Student: How does a nanobody bind a largely helical surface where charged glutamates sit beside greasy leucines and isoleucines? That is the problem at this site on release factor glutamine methyltransferase.

The target sequence: MIYQPAEDSFLMSEILKEKLPKLLSKNPRLKFLEIGAGSGIHLETAEILGVKNIFSSDIDKKSVSYCNLLGFNCIQSDLFEKIPKQKFDLIIFNPPYLPEDSREPKNSRLATTGGKKGNEIILRFLQQAKNYLEQGGKIFLITSSLAEDVNFEKLGYNAKEVGCEKLFFERLCIWEITTF

The starting nanobody: EVQLVESGGGLVQPGGSLRLSCAASGFTFSSYYMSWVRQAPGKGLEWIGRISLQGRLAYNPSLKSLVTISRDNSKNTLYLQMNSLRAEDTATYYCARISDPGVPFLQIIDYADYWGQGTTVTVSS

Modelled complex:
């Protein structure tokens, strides 16, 4: 089953619509990567906004096949494991964020599991991502209040919160992240 | 007024090639996804493929080896190149404008808001 858009997908789309035009005016050849492309909604948004170099991955083979049928470059990868060695100007990631111990059944287990503290996959992502960022490259990352906080500075990143949405049971925030 | 006018249809022998054109007017052509659709006699509509604002292509998997879609935004024209034609490719071919380009769906026939009148291709000895 392909992940359907939800509140966190809209938050990412809004930030892309706000931020991408300025990034493209400064770098028309911007190289864009989405980890966890899902339905391809953000890939479509990026293309409509003018991004010409769109790369993507997902751990779910069905999502990969679907994005490829849409005509996007999408590969199957656990985070960066199969991503070709190249650097990107913008990397986006909407990770699973529910802790395993607090798990309630949802329609997709792949989208909802982030490890025992809810942030394990985010920590793995951030540890790997610095090897895939261009000088001046940015990450847009969604976090949930249901997961433990991430110490971005300890991982070698500057981060600022650039948007949040309150939901009934959680607060979703999106971070703009750069390396030191 | 939105207009889509297909041309280039006609009679072609099996194994032959044909290039269809769709002239668009009355809207900003470069701002829309465009699609080709066909209807064989006595059958339903069959989606052929689509092309995005920047030229990204998605095809019906069963037709991918037979067709190539392209667009020329400077001429407001959509093209369909067909090769190795078979009798089963006999159909009326329609150009369609897509009203909602921001959806990540493969089959987008329900998103077509304007259609041309079609051009008929007959593949026969």
């Amino acid at each position: 089953m392909i992940y359907q858009p939800a509140e966190d997908s809209f938050l990412m789309s809004e930030i892309l619509k706000e931020k991408l035009p300025k990034l493209l005016s400064k770098n028309p050849r911007l190289k864009f990567l989405e980890i966890g492309a899902g339905s391809g909604i953000h890939l479509e948004t990026a293309e409509i906004l003018g991004v010409k170099n769109i790369f993507s991955s997902d751990i779910d083979k069905k999502s990969v096949s679907y994005c490829n049928l849409l005509g996007f470059n999408c590969i199957q990868s656990d985070l960066f494991e199969k991503i070709p060695k190249q650097k990107f100007d913008l990397i986006i990631f909407n990770p699973p964020y529910l802790p395993e111990d607090s798990r309630e059944p949802k329609n997709s287990r792949l989208a909802t599991t982030g490890g025992k503290k809810g942030n394990e996959i985010i920590l793995r992502f951030l540890q790997q991502a610095k090897n895939y960022l261009e000088q001046g490259g940015k990450i847009f990352l969604i976090t949930s209040s249901l997961a433990e906080d991430v110490n971005f500075e300890k991982l070698g990143y500057n981060a600022k919160e650039v948007g949040c949405e309150k939901l009934f049971f959680e607060r979703l925030c999106i971070w703009e992240i750069t390396t030191f | 007024e939105v207009q889509l006018v297909e041309s280039g249809g006609g009679l072609v022998q099996p194994g032959g090639s044909l290039r269809l054109s769709c002239a668009a007017s009355g809207f900003t052509f470069s701002s829309y996804y465009m699609s080709w659709v066909r209807q064989a006699p006595g059958k339903g509509l069959e989606w052929i493929g689509r092309i995005s604002l920047q030229g990204r292509l998605a095809y019906n998997p069963s037709l991918k080896s037979l067709v190539t879609i392209s667009r020329d935004n400077s001429k407001n024209t959509l093209y369909l190149q067909m090769n190795s034609l078979r009798a089963e490719d006999t159909a009326t071919y329609y150009c369609a404008r897509i009203s909602d380009p921001g959806v990540p769906f493969l089959q987008i026939i329900d998103y077509a808001d304007y259609w041309g009148q079609g051009t008929t291709v007959t593949v026969s000895s």

Tutor: Covering a carboxylate strips away its water, so it generally needs polar partners, while hydrocarbon needs a close fit. Every structure and outcome here is computed rather than measured, with each effect judged by comparing how predicted interfaces score. Numbering runs sequentially along each chain, not by an antibody scheme. Each mutant carries a substitution in the nanobody and is compared with the running best, initially the starting design.

Student: What happens with proline in place of Leu106, in CDR3?

Tutor: The modelled interface deteriorates sharply. Leu106 rests against target Leu69, and its backbone hydrogen-bonds to target Tyr66, whereas the mutant has no reliable placement. Proline lacks an amide hydrogen and restricts the backbone, which may disturb that arrangement.

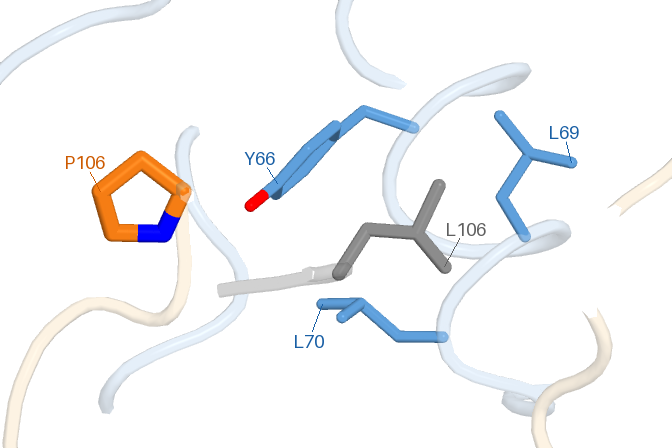
Proline (orange) in place of Leu106 (gray), laid onto the earlier pose, with target Tyr66, Leu69 and Leu70 in blue. In every panel, a dashed line is a polar contact in that particular model; only those that persist from model to model count as bonds in the text.

Student: And asparagine in place of Leu57, in CDR2?

Tutor: It scores far below the running best. Leu57 only grazes target Leu70 and Gly71, so its contacts don't explain why the binding mode becomes uncertain. Perhaps a nonpolar side chain here supports the loop itself.

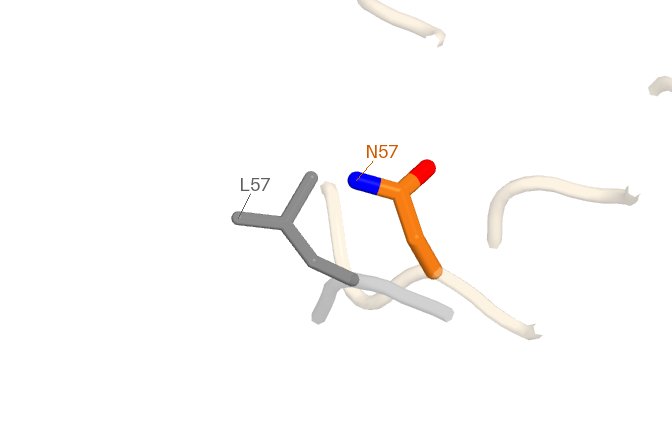
Asparagine in place of Leu57, with no target residue near enough to draw.

Student: What about valine in place of Leu106?

Tutor: That comes out far behind in the prediction, with no dependable pose. Valine is nonpolar too, but shorter and branched nearer the backbone. It may fail to reach target Leu69 or shift the backbone away from target Tyr66.

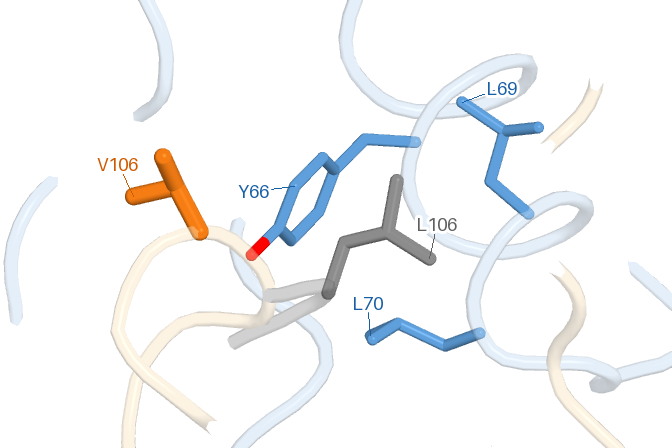
Valine in place of Leu106, laid onto the earlier pose beside target Tyr66, Leu69 and Leu70.

Student: How does phenylalanine in place of Arg50, in CDR2, fare?

Tutor: It is computed to be strongly unfavorable. Arg50 forms a salt bridge with target Glu44, and the mutant cannot be placed with confidence. An uncharged ring would probably crowd the carboxylate without compensating its charge.

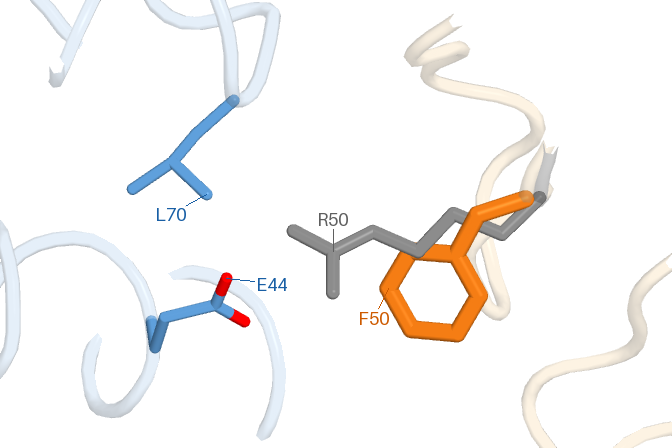
Phenylalanine in place of Arg50, laid onto the earlier pose beside target Glu44 and Leu70.

Student: And leucine in place of Phe105, in CDR3?

Tutor: The modelled interface improves, and this mutant becomes the running best. Phe105 only brushes target Tyr66 and Leu70, while leucine nestles against both and Leu69, with a backbone hydrogen bond to Tyr66. The smaller, more flexible side chain may fit this nonpolar patch more easily.

Elsewhere, nanobody Tyr33, Leu53 and Pro61 gain packing against target Glu44, Ile48 and Leu69, respectively. Nanobody Pro104 loses its backbone bond to target Tyr66 and its contacts with target Ser39 and Ile41, so the benefit may involve a wider resettling.

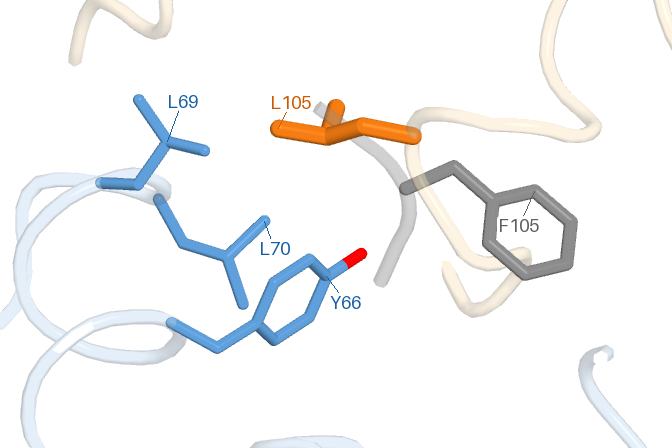
Leucine in place of Phe105, with target Tyr66, Leu69 and Leu70.

Student: What does valine in place of Leu57 do?

Tutor: It scores above the running best and is carried forward with Leu105. Old and new side chains alike only skim target Leu69, Leu70 and Gly71, and nanobody Tyr33 loses a hydrogen bond to target Glu47, so the contacts don't account for the gain. Valine is nonpolar and favors an extended backbone, so it might steady CDR2 in a way asparagine cannot.

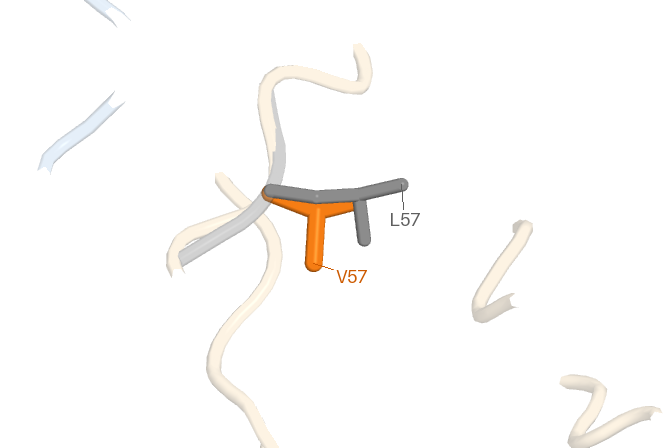
Valine in place of Leu57, with no target residue near enough to draw.

Student: What about tryptophan in place of Leu105?

Tutor: The mutant falls far behind in the prediction. Leucine's fit against target Tyr66, Leu69 and Leu70 gives way to an uncertain pose. The double ring is probably too bulky for that space.

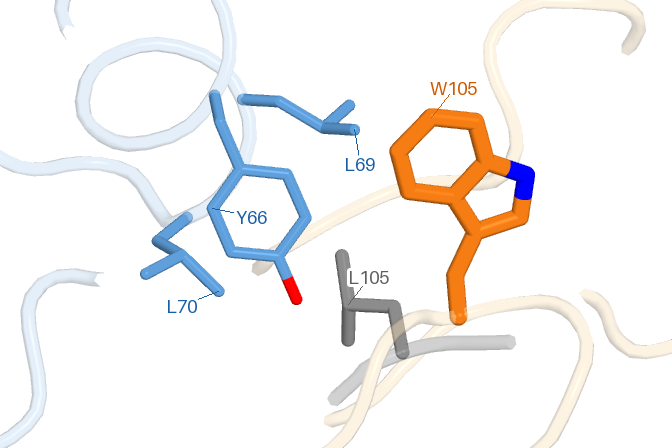
Tryptophan in place of Leu105, laid onto the earlier pose beside target Tyr66, Leu69 and Leu70.

Student: And asparagine in place of Tyr33, in CDR1?

Tutor: The modelled interface deteriorates greatly, leaving no trustworthy pose. Tyr33 hydrogen-bonds to target Glu44 and lies against both that residue and Ile48. Asparagine can form hydrogen bonds, but likely lacks the reach and broad surface to do both jobs.

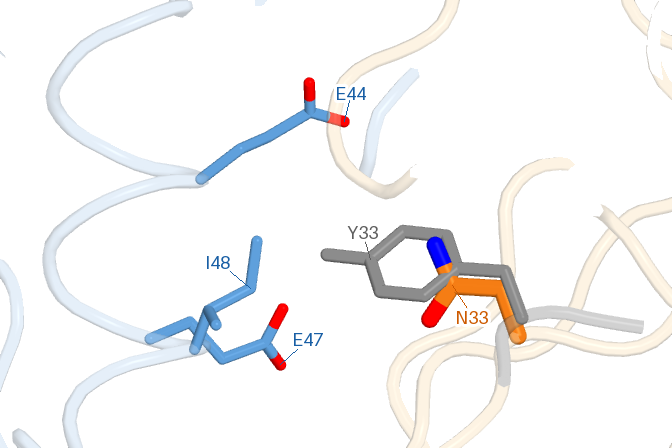
Asparagine in place of Tyr33, with target Glu44, Glu47 and Ile48.

Student: How about asparagine in place of Arg56, in CDR2?

Tutor: It scores far below the running best. On the target, Arg56 makes salt bridges with Glu44 and Glu47, hydrogen-bonds to the Leu70 backbone, and lies along Glu47, Leu70, Gly71 and Phe72. The mutant has no settled placement, plausibly because a short, neutral amide cannot span those partners.

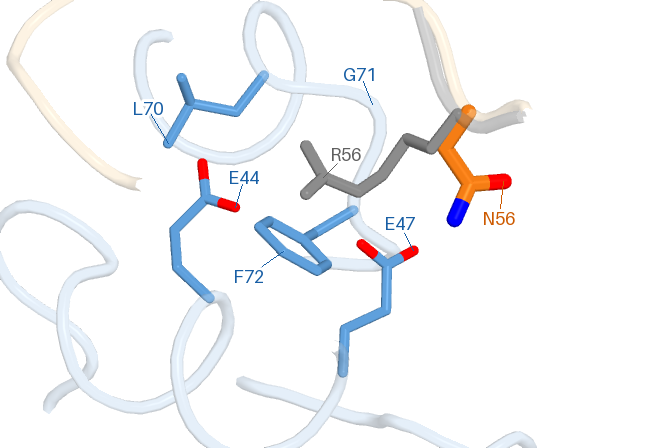
Asparagine in place of Arg56, laid onto the earlier pose beside target Glu44, Glu47, Leu70, Gly71 and Phe72.

Student: And tyrosine in place of Arg56?

Tutor: This is computed to be highly unfavorable, with no reliable pose. Tyrosine offers more length and a hydroxyl, but no positive charge for the target's glutamates, which suggests that size alone is not enough.

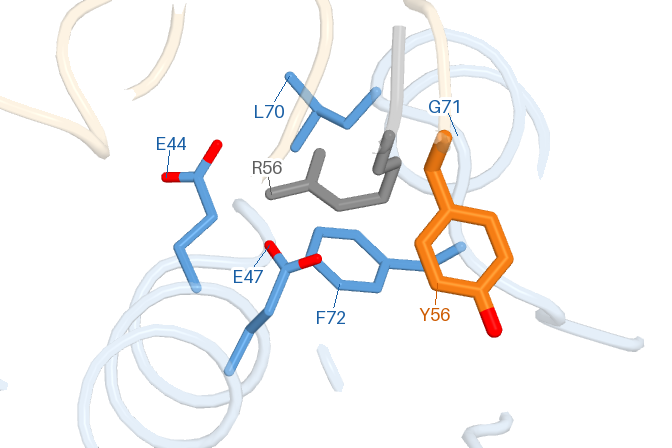
Tyrosine in place of Arg56, with target Glu44, Glu47, Leu70, Gly71 and Phe72.

Student: What about threonine in place of Arg56?

Tutor: It comes out far behind, and the prediction cannot seat it confidently. Threonine is short and neutral, so it presumably replaces neither the salt bridges nor the contact with target Phe72.

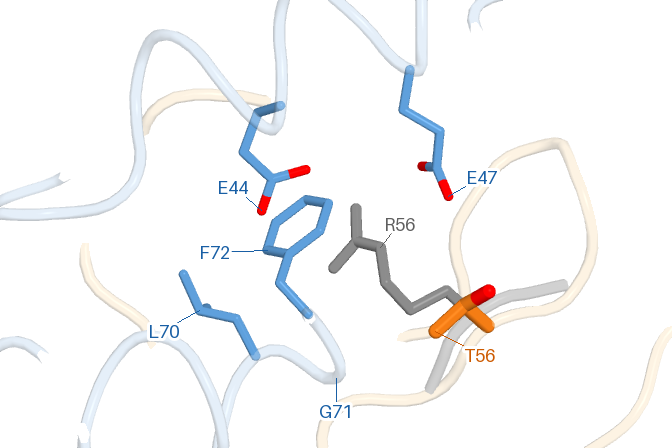
Threonine in place of Arg56, laid onto the earlier pose beside target Glu44, Glu47, Leu70, Gly71 and Phe72.

Student: What happens with phenylalanine in place of Gly102, in CDR3?

Tutor: It comes out ahead in the prediction, joining Val57 and Leu105 in the running best. Glycine, having no side chain, scarcely meets target Ile41. The new ring lies against target Ile41, Glu44, Thr45 and Ile48, and likely helps by burying nonpolar surface along that helix.

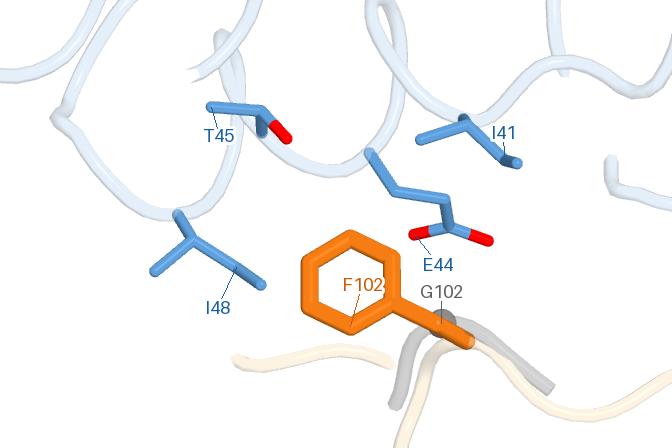
Phenylalanine in place of Gly102, with target Ile41, Glu44, Thr45 and Ile48.

Student: In that background, what about phenylalanine in place of Leu105?

Tutor: Restoring the starting residue scores below the running best, so leucine stays. Both residues contact target Tyr66, Leu69 and Leu70 and make the backbone hydrogen bond to Tyr66, so the contacts don't explain the difference. Together with the tryptophan mutant, this suggests that aromatic rings fit here less comfortably.

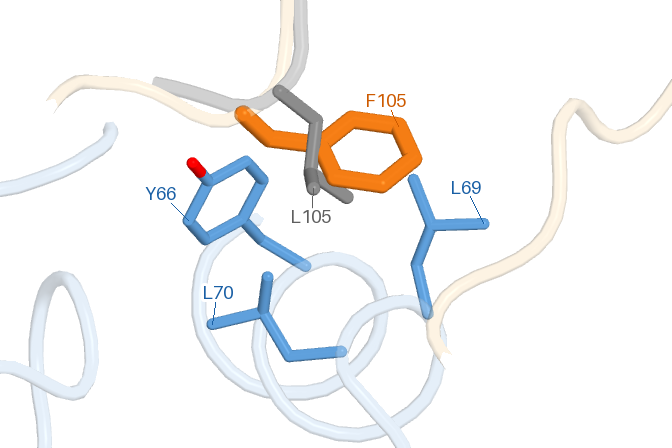
Phenylalanine in place of Leu105, with target Tyr66, Leu69 and Leu70.

Student: With Phe102 in the nanobody, how does tyrosine in place of Arg56 fare?

Tutor: The modelled interface again deteriorates severely. Arginine still bridges target Glu44 and Glu47 in the running best, while the mutant's pose is uncertain. The added CDR3 packing apparently cannot make up for losing that pairing.

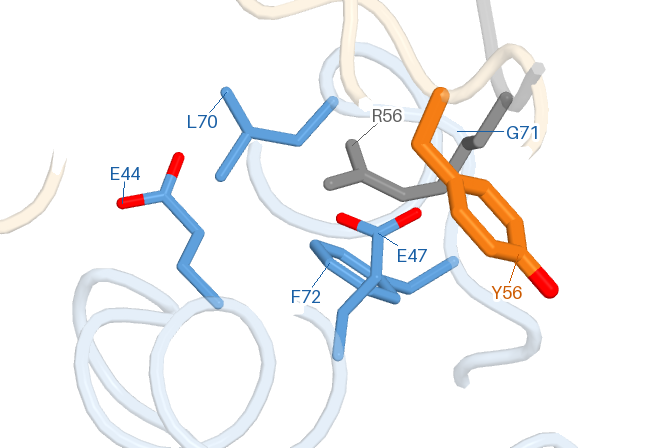
Tyrosine in place of Arg56, with target Glu44, Glu47, Leu70, Gly71 and Phe72.

Student: And serine in place of Arg56?

Tutor: Serine scores far below the running best and yields no convincing placement. Its small hydroxyl group is probably a poor stand-in for a charged group that reaches both target glutamates.

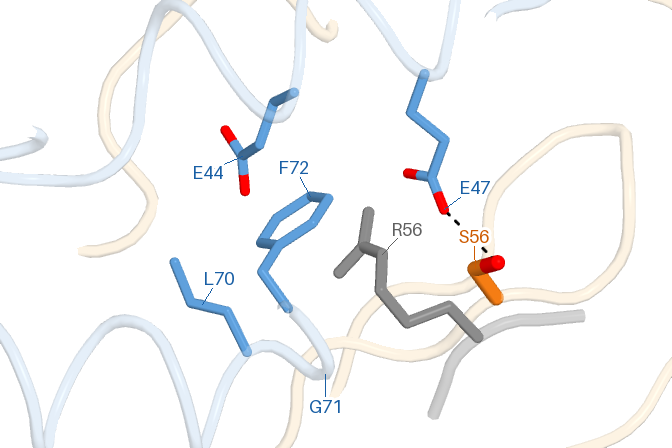
Serine in place of Arg56, with target Glu44, Glu47, Leu70, Gly71 and Phe72.

Student: What about asparagine in place of Arg56 in this background?

Tutor: As before, it is computed to be strongly unfavorable, and the binding mode is unresolved. The missing charge and reach remain the likely reasons.

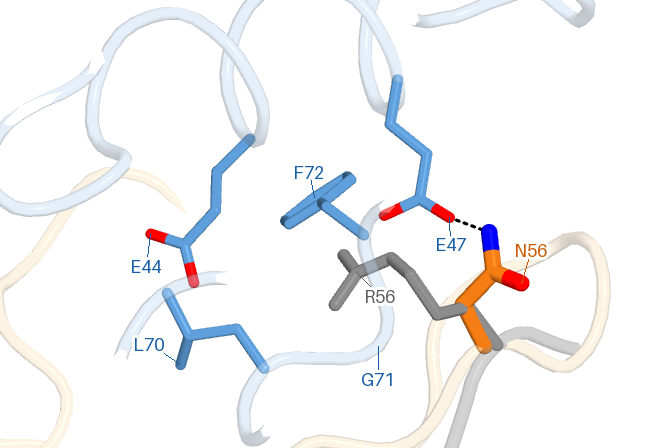
Asparagine in place of Arg56, with target Glu44, Glu47, Leu70, Gly71 and Phe72.

Student: And alanine in place of Arg56?

Tutor: It lands far behind in the prediction, with no dependable pose. A methyl group is unlikely to clash, so the trouble with these substitutions probably lies in losing what arginine supplies: salt bridges, packing and a hydrogen bond to the target backbone.

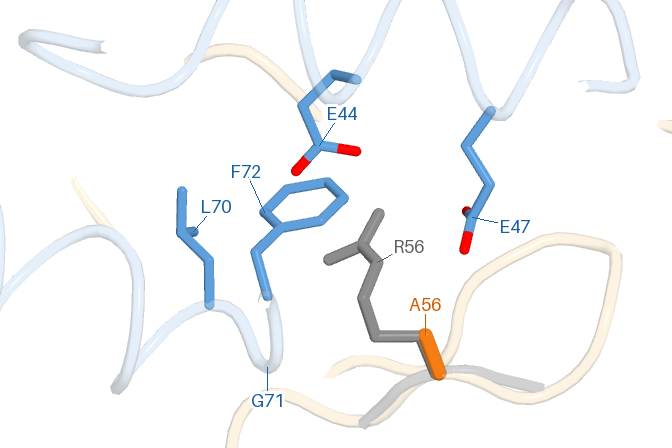
Alanine in place of Arg56, laid onto the earlier pose beside target Glu44, Glu47, Leu70, Gly71 and Phe72.

Student: Which design ranks highest overall?

Tutor: The one with valine in place of Leu57, phenylalanine in place of Gly102 and leucine in place of Phe105. It scores far above the start, and its interface is predicted with confidence.

Its sequence: EVQLVESGGGLVQPGGSLRLSCAASGFTFSSYYMSWVRQAPGKGLEWIGRISLQGRVAYNPSLKSLVTISRDNSKNTLYLQMNSLRAEDTATYYCARISDPFVPLLQIIDYADYWGQGTTVTVSS

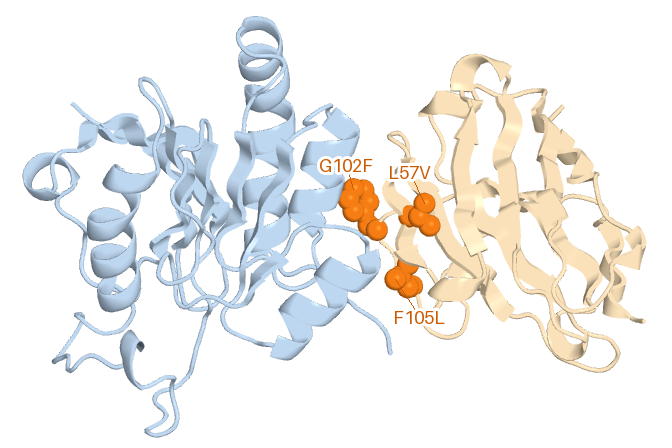
The whole final complex, with the target pale blue, the nanobody pale orange and the side chains that differ from the start as orange spheres.

Student: So what does this target want from a binder?

Tutor: The predictions favor charged and polar partners for its glutamates. Nanobody Arg56 pairs with target Glu44 and Glu47, while nanobody Arg50 and Tyr33 also engage Glu44. Nanobody Ser52 and Gln54 add hydrogen bonds to target Glu47, though no mutant tests them.

Around that center, they favor well-fitted nonpolar side chains on the nanobody: phenylalanine at 102 against target Ile41 and Ile48, leucine at 105 against target Tyr66, Leu69 and Leu70, leucine retained at 106, and valine at 57, where the effect may be indirect.

They disfavor neutral replacements for either arginine, asparagine at 33 or 57, proline or valine at 106, and aromatic bulk at 105, especially tryptophan.